Student: The target is an anti-sigma factor antagonist from Alphaproteobacteria, with this sequence: MEYSLIDENDVKRVAFYGNIKASSRQKILEISKAMATSDKKEWVLDVHEFDYIDSSGLGMLIELHEEASSKGITLTITGAKPMVRRMFDLSKFDRLFKIVE

The starting design is an 86-residue minibinder: HPKSPEEIKKEKEKYRKDLEEFRPVYEKQIKDLEKYIKDNPDLDESDKKFLKRQLRYLKKLVELIKKGDVDGVEKLNDHIRKHPHQ

The predicted pose of the binder on its target:
Amino acid sequence: MEYSLIDENDVKRVAFYGNIKASSRQKILEISKAMATSDKKEWVLDVHEFDYIDSSGLGMLIELHEEASSKGITLTITGAKPMVRRMFDLSKFDRLFKIVE
Amino acid sequence: HPKSPEEIKKEKEKYRKDLEEFRPVYEKQIKDLEKYIKDNPDLDESDKKFLKRQLRYLKKLVELIKKGDVDGVEKLNDHIRKHPHQ
Repeated sequence: MEYSLIDENDVKRVAFYGNIKASSRQKILEISKAMATSDKKEWVLDVHEFDYIDSSGLGMLIELHEEASSKGITLTITGAKPMVRRMFDLSKFDRLFKIVE
Repeated sequence: HPKSPEEIKKEKEKYRKDLEEFRPVYEKQIKDLEKYIKDNPDLDESDKKFLKRQLRYLKKLVELIKKGDVDGVEKLNDHIRKHPHQ
């Protein structure tokens, strides 16, 4: 998995390229570090390239939410395909994230 | 507007069925994660600890699904969301 950080007005967008999985953790820690030094309070996680997500991926997104929350950052997830959205629903991810189309 | 007991019961039964339908996917994730950890013995300690925590979660999740224990699944997931490092 690769990623880009994109400034869009008052929002930081994380564009993910490919699936988040166990091997992605170091890149997720990089994103977490970027949150610690950001002045933007609205971040979007663009997951439209996720074909699936497993428990490692969900756990990494929970860790991102923990960092974002500690910095007063609101996280929104966008672009989830049906299987990924179902995984978010089964894990009740809407209790942590705003989930939009 | 609070939900009625009937609405709550119906929602729990739907959730139980959804979890049971998805159980083979979780079981595959267990096998894949076990293989990944075995195939990568040189993972740093932080990554290894994180992945072993995910494996424990998956095994407990599958156990609860097999029992039909929806309340147990909710407690497990609530704990993970609140305490991601435990």

How does it sit on the target?

Tutor: Every structure and outcome here is computed, with binding judged from predicted complexes rather than measured. The binder has three helices. On the first, Y15 lies against the target's L90 and K92, F22 meets a largely nonpolar patch around M87, and Q29 reaches D54 and S55. On the second, D47 pairs with the target's R25, and F50 covers the surface around G59 and M60. The third brings E74 and R81 up to the target's R95, while P84 and H85 in the tail rest by its E66.

Student: Taking that as the reference, what happens with Y15R and L51K together?

Tutor: The mutant is predicted to bind far more weakly. In the reference, Y15 hydrogen-bonds to the backbone of the target's L90, and L51 on helix 2 touches its A22. With both replaced by long, positive side chains, the binder has no reliable placement, so I cannot describe new contacts or divide the blame.

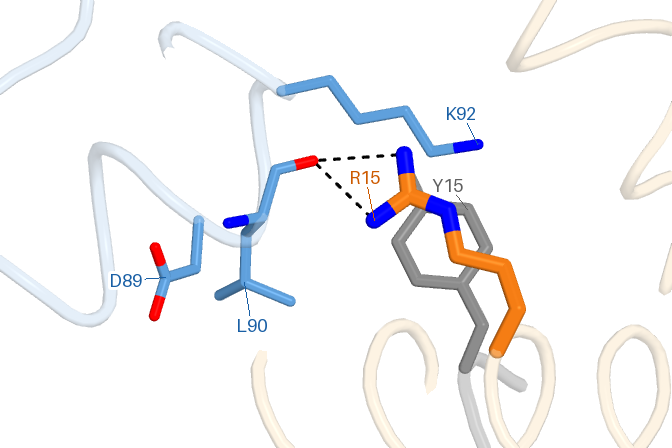
Y15R near the target's D89, L90 and K92, with the old side chain gray, the new one orange and target residues blue. The close-ups each come from a single predicted structure, whose polar contacts are dashed; the discussion ignores those that don't recur across predictions.

Student: What about K9E, on helix 1?

Tutor: It scores above the start and becomes the reference. Neither lysine nor glutamate makes a lasting contact with the target here, so the contacts do not explain the gain. Reversing the charge might affect the helix itself or longer-range electrostatics.

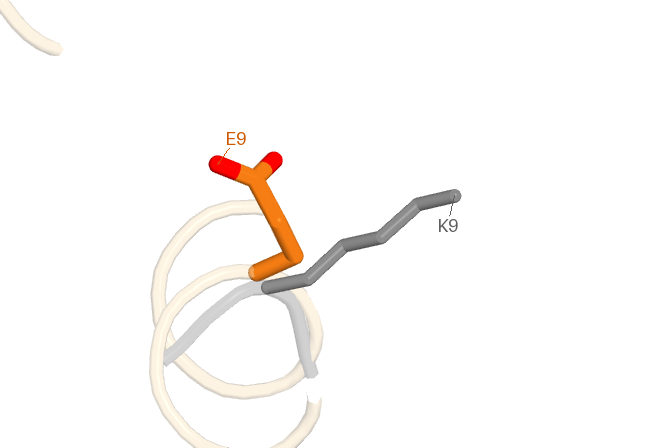
K9E, with no target residue close enough to be drawn.

Student: And F50W on helix 2?

Tutor: Predicted binding is weaker. The phenylalanine lies against the target's R25, S56, G59, M60 and E63. Tryptophan keeps those neighbors and adds a hydrogen bond to E63, but the binder's R53 loses its salt bridge to that glutamate, and its S46 loses a hydrogen bond to R25. The larger ring may unsettle the surrounding fit.

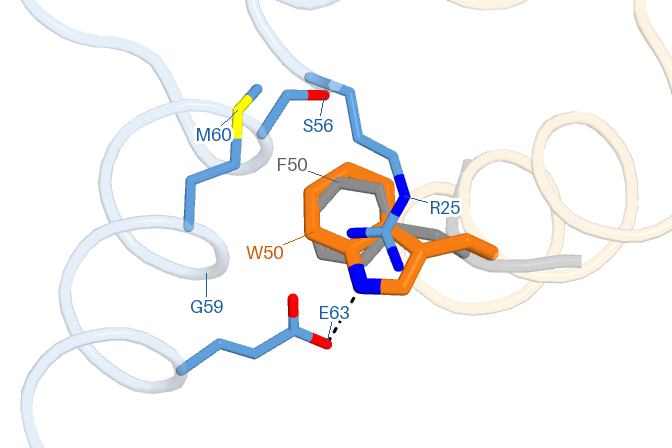
F50W among the target's R25, S56, G59, M60 and E63.

Student: How does tryptophan do one position along, as L51W?

Tutor: That mutant scores far below the reference. Leucine touches only the target's A22, whereas tryptophan also reaches R25, S56 and M60, the surface that the binder's F50 already uses. F50 loses touch with S56, and the binder's S46 again lets go of R25. I infer crowding: a side chain can gain contacts at its neighbors' expense.

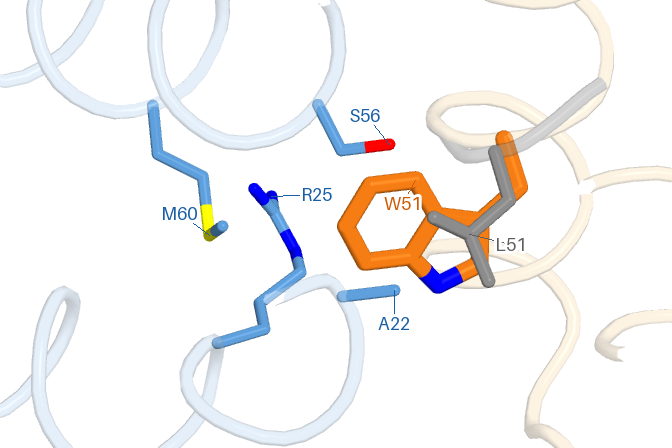
L51W with the target's A22, R25, S56 and M60.

Student: Back on helix 1, what does Q29F do?

Tutor: It is predicted to bind much more weakly. The glutamine rests against the target's D54 and hydrogen-bonds to the backbone of S55. Phenylalanine has no side-chain group for that bond, and its ring probably suits this polar spot poorly. The modelled complex is too uncertain to show where the ring goes.

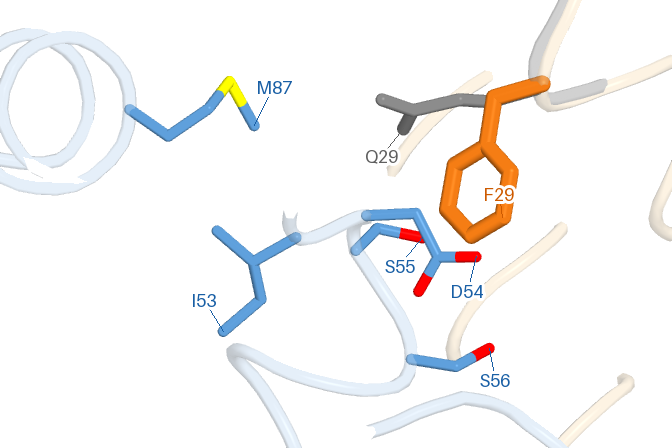
Q29F laid onto the earlier design's pose, beside the target's I53, D54, S55, S56 and M87.

Student: Suppose the only swap is Y15Q.

Tutor: The result scores below the reference. Glutamine keeps neither the tyrosine's hydrogen bond to the target's L90 backbone nor its packing against L90 and K92. Being able to form hydrogen bonds seems insufficient here. The rigid ring probably both supplies a packing surface and holds the hydroxyl in place.

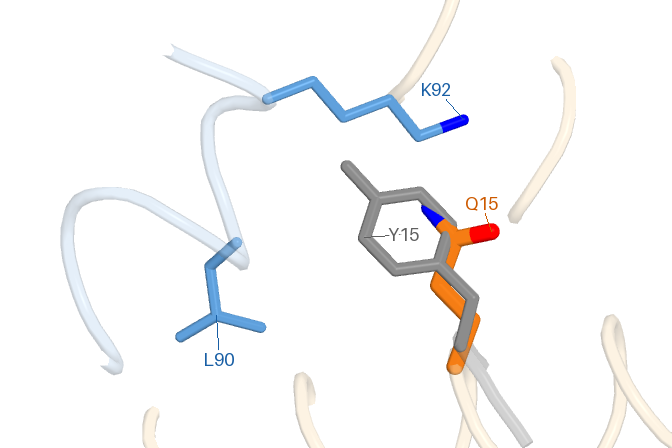
Y15Q beside the target's L90 and K92.

Student: What comes of pairing D47L on helix 2 with R81E on helix 3?

Tutor: The pair is predicted to bind more weakly. D47 has a salt bridge to the target's R25 and a hydrogen bond to Q26, while leucine merely leans on R25. R81 sits near the like charge of the target's R95, but it also hydrogen-bonds to the S91 backbone and touches L96. Glutamate might look like a partner for R95, yet it holds on to nothing.

Elsewhere, the binder's Y36, S46 and P84 lose contacts, while its H79 gains one with the target's I62. Either swap, or both, could cause the decline.

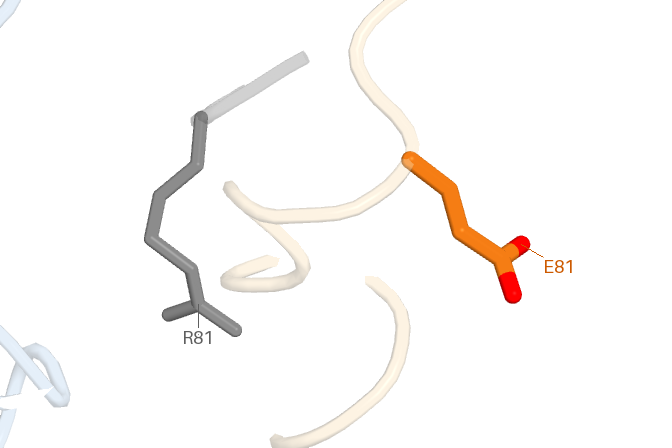
R81E, with the old binder laid onto the new pose and no target residue near enough to draw.

Student: What if F50W comes with D44Y, in the loop before helix 2?

Tutor: This combination scores below the reference. Tyrosine settles against the target's Q26, which the aspartate only grazes. W50 again keeps the phenylalanine's neighbors and hydrogen-bonds to the target's E63, and the binder's S46 again loses its bond to R25. F50W is unfavorable alone, so it is the likelier cause, and the extra loop contact does not rescue it.

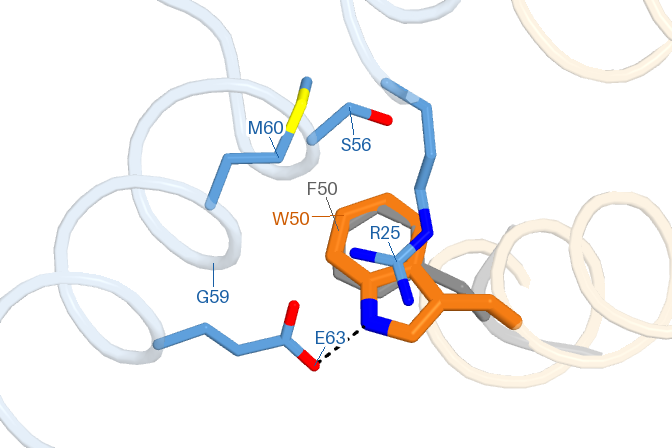
F50W in the double mutant, with the target's R25, S56, G59, M60 and E63.

Student: How does Y26I fare on helix 1?

Tutor: Binding is predicted to be far weaker. In the reference, Y26 lies against the target's M87, which the binder's F22 also touches. The shorter, branched isoleucine makes no consistent contact, and the binder's Y57 comes away from the target's S55. That suggests the tyrosine's reach matters, both for covering the methionine and perhaps for supporting nearby side chains.

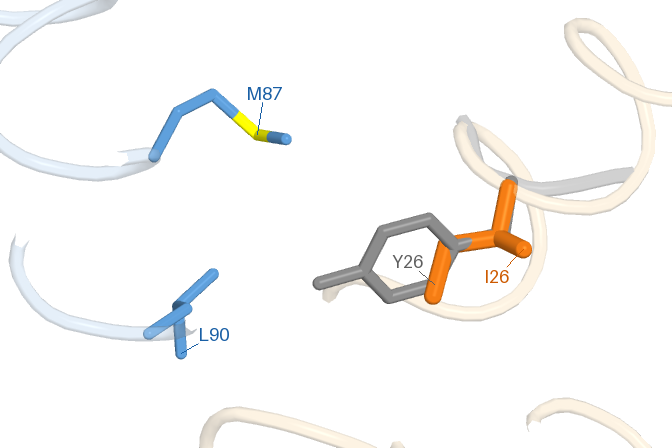
Y26I near the target's M87 and L90.

Student: And D47T on its own?

Tutor: It scores about level with the reference, so D47 stays. Threonine rests against the target's R25 but gives up the salt bridge and the hydrogen bond to Q26. The bond from the binder's S46 to R25 goes too. These polar links appear to add little, perhaps because water competes for them. Losing the S46 bond is therefore unlikely to explain the tryptophan results by itself.

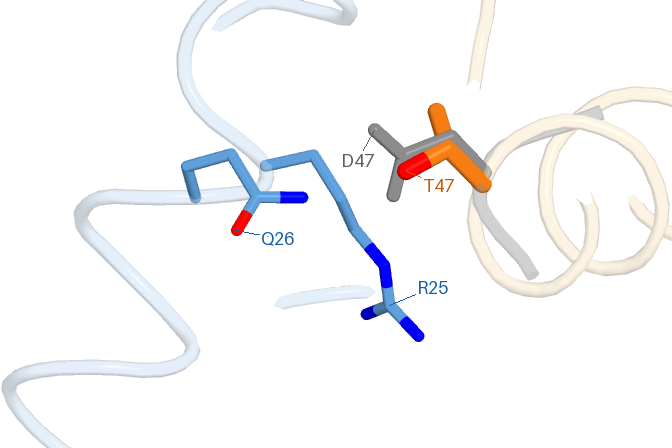
D47T next to the target's R25 and Q26.

Student: What about F22K together with I80A?

Tutor: That mutant falls far below the reference. F22 nestles among the target's M83, R86, M87 and L90, whereas I80 on helix 3 only brushes I62. No dependable binding arrangement emerges for the mutant. Lysine would put a positive charge on a greasy patch beside an arginine, which makes it the chemical suspect, though this pair alone cannot establish that.

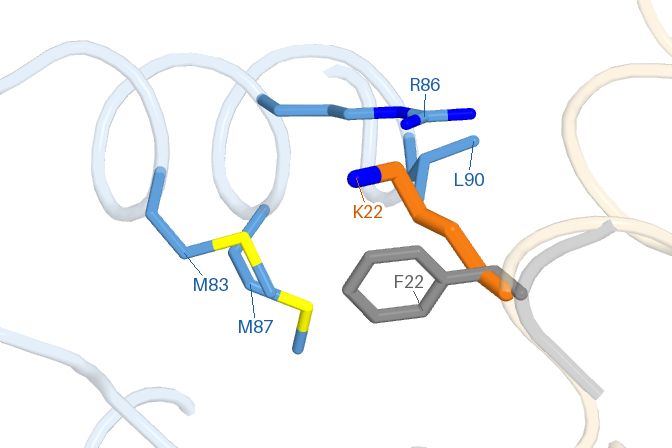
F22K laid onto the earlier design's pose, among the target's M83, R86, M87 and L90.

Student: Then what does I80A do alone?

Tutor: It is predicted to bind more tightly, and joins K9E in the reference. Alanine makes only glancing contact with the target's I62, just as isoleucine does, so the contacts leave the gain unexplained. The result does point to F22K as the damaging half of the previous pair, and shows how a useful swap can be hidden by its companion.

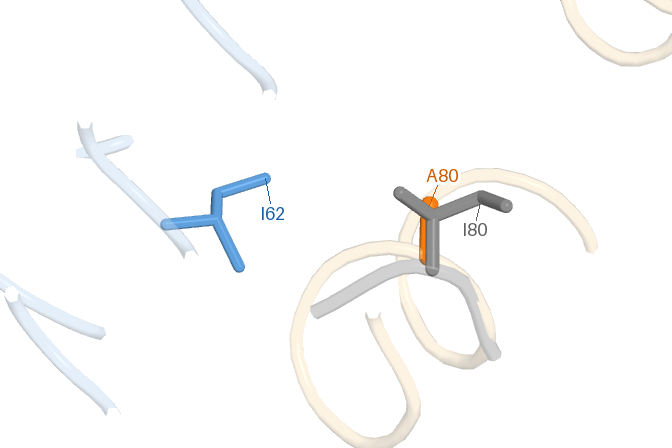
I80A near the target's I62.

Student: How about L51N with R81M?

Tutor: Together they score above the reference, and both are carried forward. Asparagine only skims the target's A22, where leucine sits against it. Methionine gives up the arginine's hydrogen bond to the target's S91 backbone, but keeps the contact with L96, adds K92, and removes a positive charge from beside R95. On helix 1, the binder's D18 also gains a salt bridge to the target's R86.

Relieving repulsion while preserving packing is a plausible explanation, and it fits the earlier glutamate, which removes the positive charge but loses the packing. Neither swap appears alone, however, so the credit belongs to the pair.

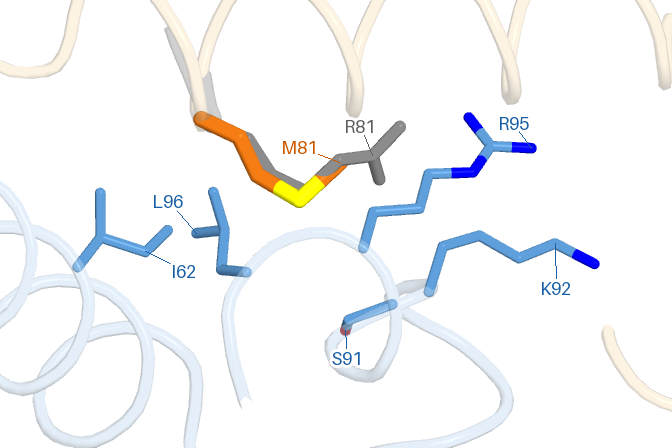
R81M with the target's I62, S91, K92, R95 and L96.

Student: In the tail, what is the effect of P84Y?

Tutor: The mutant is predicted to bind more weakly. Proline touches the target's I62 and E66, and tyrosine extends that to E63. But the binder's neighboring H85 loses both its packing against E63 and its hydrogen bond to E66. A new salt bridge from the binder's D78 to the target's R95 does not make up the difference. The compact, rigid proline may hold the tail in a more suitable shape.

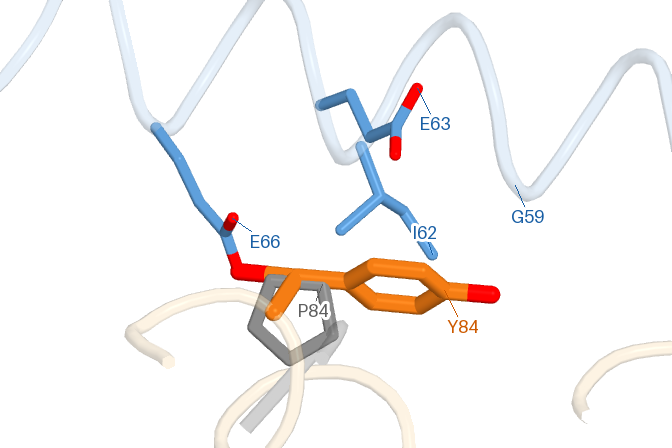
P84Y beside the target's G59, I62, E63 and E66.

Student: And E74S on helix 3?

Tutor: Predicted binding is essentially unchanged, and the reference keeps E74. The glutamate forms salt bridges with the target's K92 and R95, while the short serine has no persistent partner. As at position 47, conspicuous charge pairs seem to contribute little overall, possibly because their attraction is offset by the cost of shedding water and fixing flexible side chains.

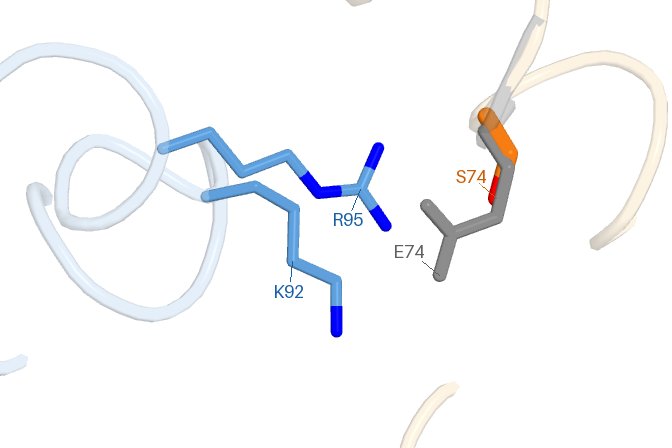
E74S near the target's K92 and R95.

Student: What happens when Q29K accompanies P84Y?

Tutor: The double mutant scores far below the reference. Lysine stays against the target's D54 and forms a salt bridge with it, but the hydrogen bond to the S55 backbone is gone. Y84 now lies on the target's G59 and I62, leaving E66. The binder's D78 and M81 pick up the target's R95 and F93, respectively.

P84Y already costs something alone, and the larger drop suggests that Q29K adds to it. Taken with Q29F, this hints that the glutamine's backbone hydrogen bond is hard to replace, even with a complementary charge.

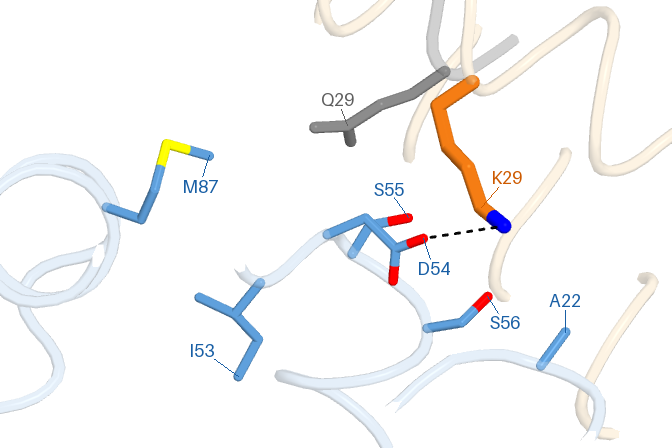
Q29K with nearby target residues, including I53, D54, S55 and S56.

Student: How does D47E compare, with the same charge on a longer side chain?

Tutor: It comes out about even with the reference and is not kept. Glutamate lies against the target's R25 without reproducing the aspartate's salt bridge or its hydrogen bond to Q26. Keeping a charge does not guarantee keeping its geometry, although here, as with threonine, the loss seems to matter little.

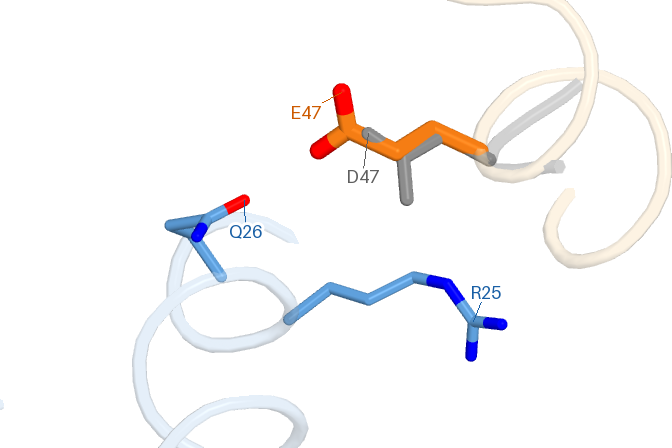
D47E beside the target's R25 and Q26.

Student: And F22L?

Tutor: There is no clear change in predicted binding, so F22 remains. Leucine keeps the contacts with the target's R86 and L90 but no longer reaches M83 or M87. Set beside the lysine mutant, this suggests that nonpolar character matters more at this position than the aromatic ring itself.

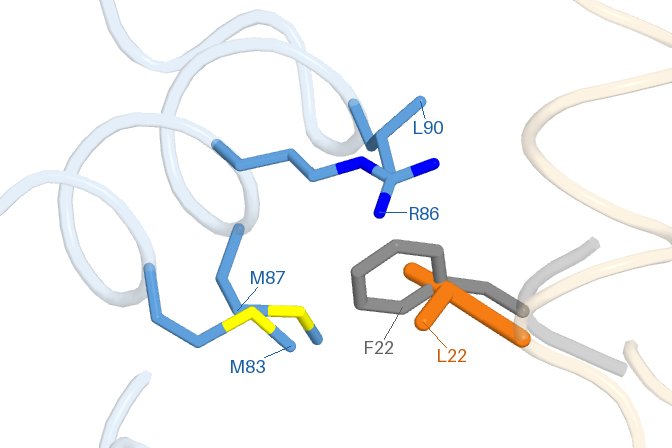
F22L among the target's M83, R86, M87 and L90.

Student: Which design comes out best overall?

Tutor: The one carrying K9E, L51N, I80A and R81M, which is predicted to bind far more tightly than the start and has a confidently modelled interface: HPKSPEEIEKEKEKYRKDLEEFRPVYEKQIKDLEKYIKDNPDLDESDKKFNKRQLRYLKKLVELIKKGDVDGVEKLNDHAMKHPHQ

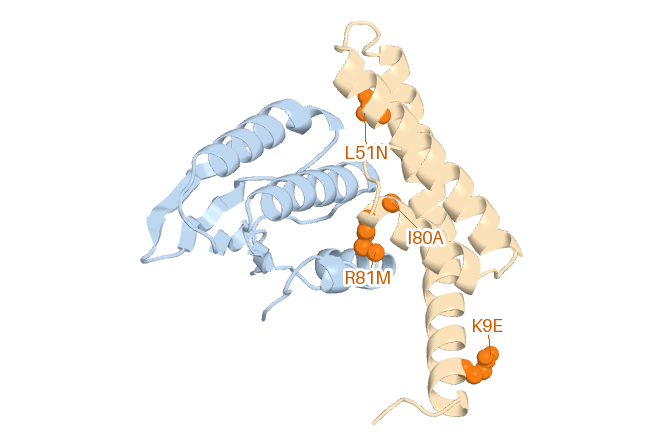
The whole final complex, with the target pale blue, the binder pale orange and the side chains that differ from the start as orange spheres.

Student: So what does this target want from a binder?

Tutor: The predictions favor a first helix that covers the target's M87 and L90 region, with tyrosines at binder positions 15 and 26 and a nonpolar residue, phenylalanine or leucine, at 22. They favor glutamine at 29, where it bonds to the target's S55 backbone. On helix 2, they prefer phenylalanine to tryptophan at 50, with a modestly sized neighbor at 51. Asparagine there does well together with methionine at 81, an uncharged side chain facing the target's K92 and L96. Proline suits 84, and glutamate at 9 and alanine at 80 help for reasons the contacts do not reveal.

They argue against tryptophan at 50 or 51, a positive charge at 22, shorter replacements for the tyrosines at 15 and 26, and trading Q29 for a ring or a lysine. The salt bridges from binder positions 47 and 74 can each be given up at little predicted cost, and added contacts tend to disappoint when they displace a neighbor's.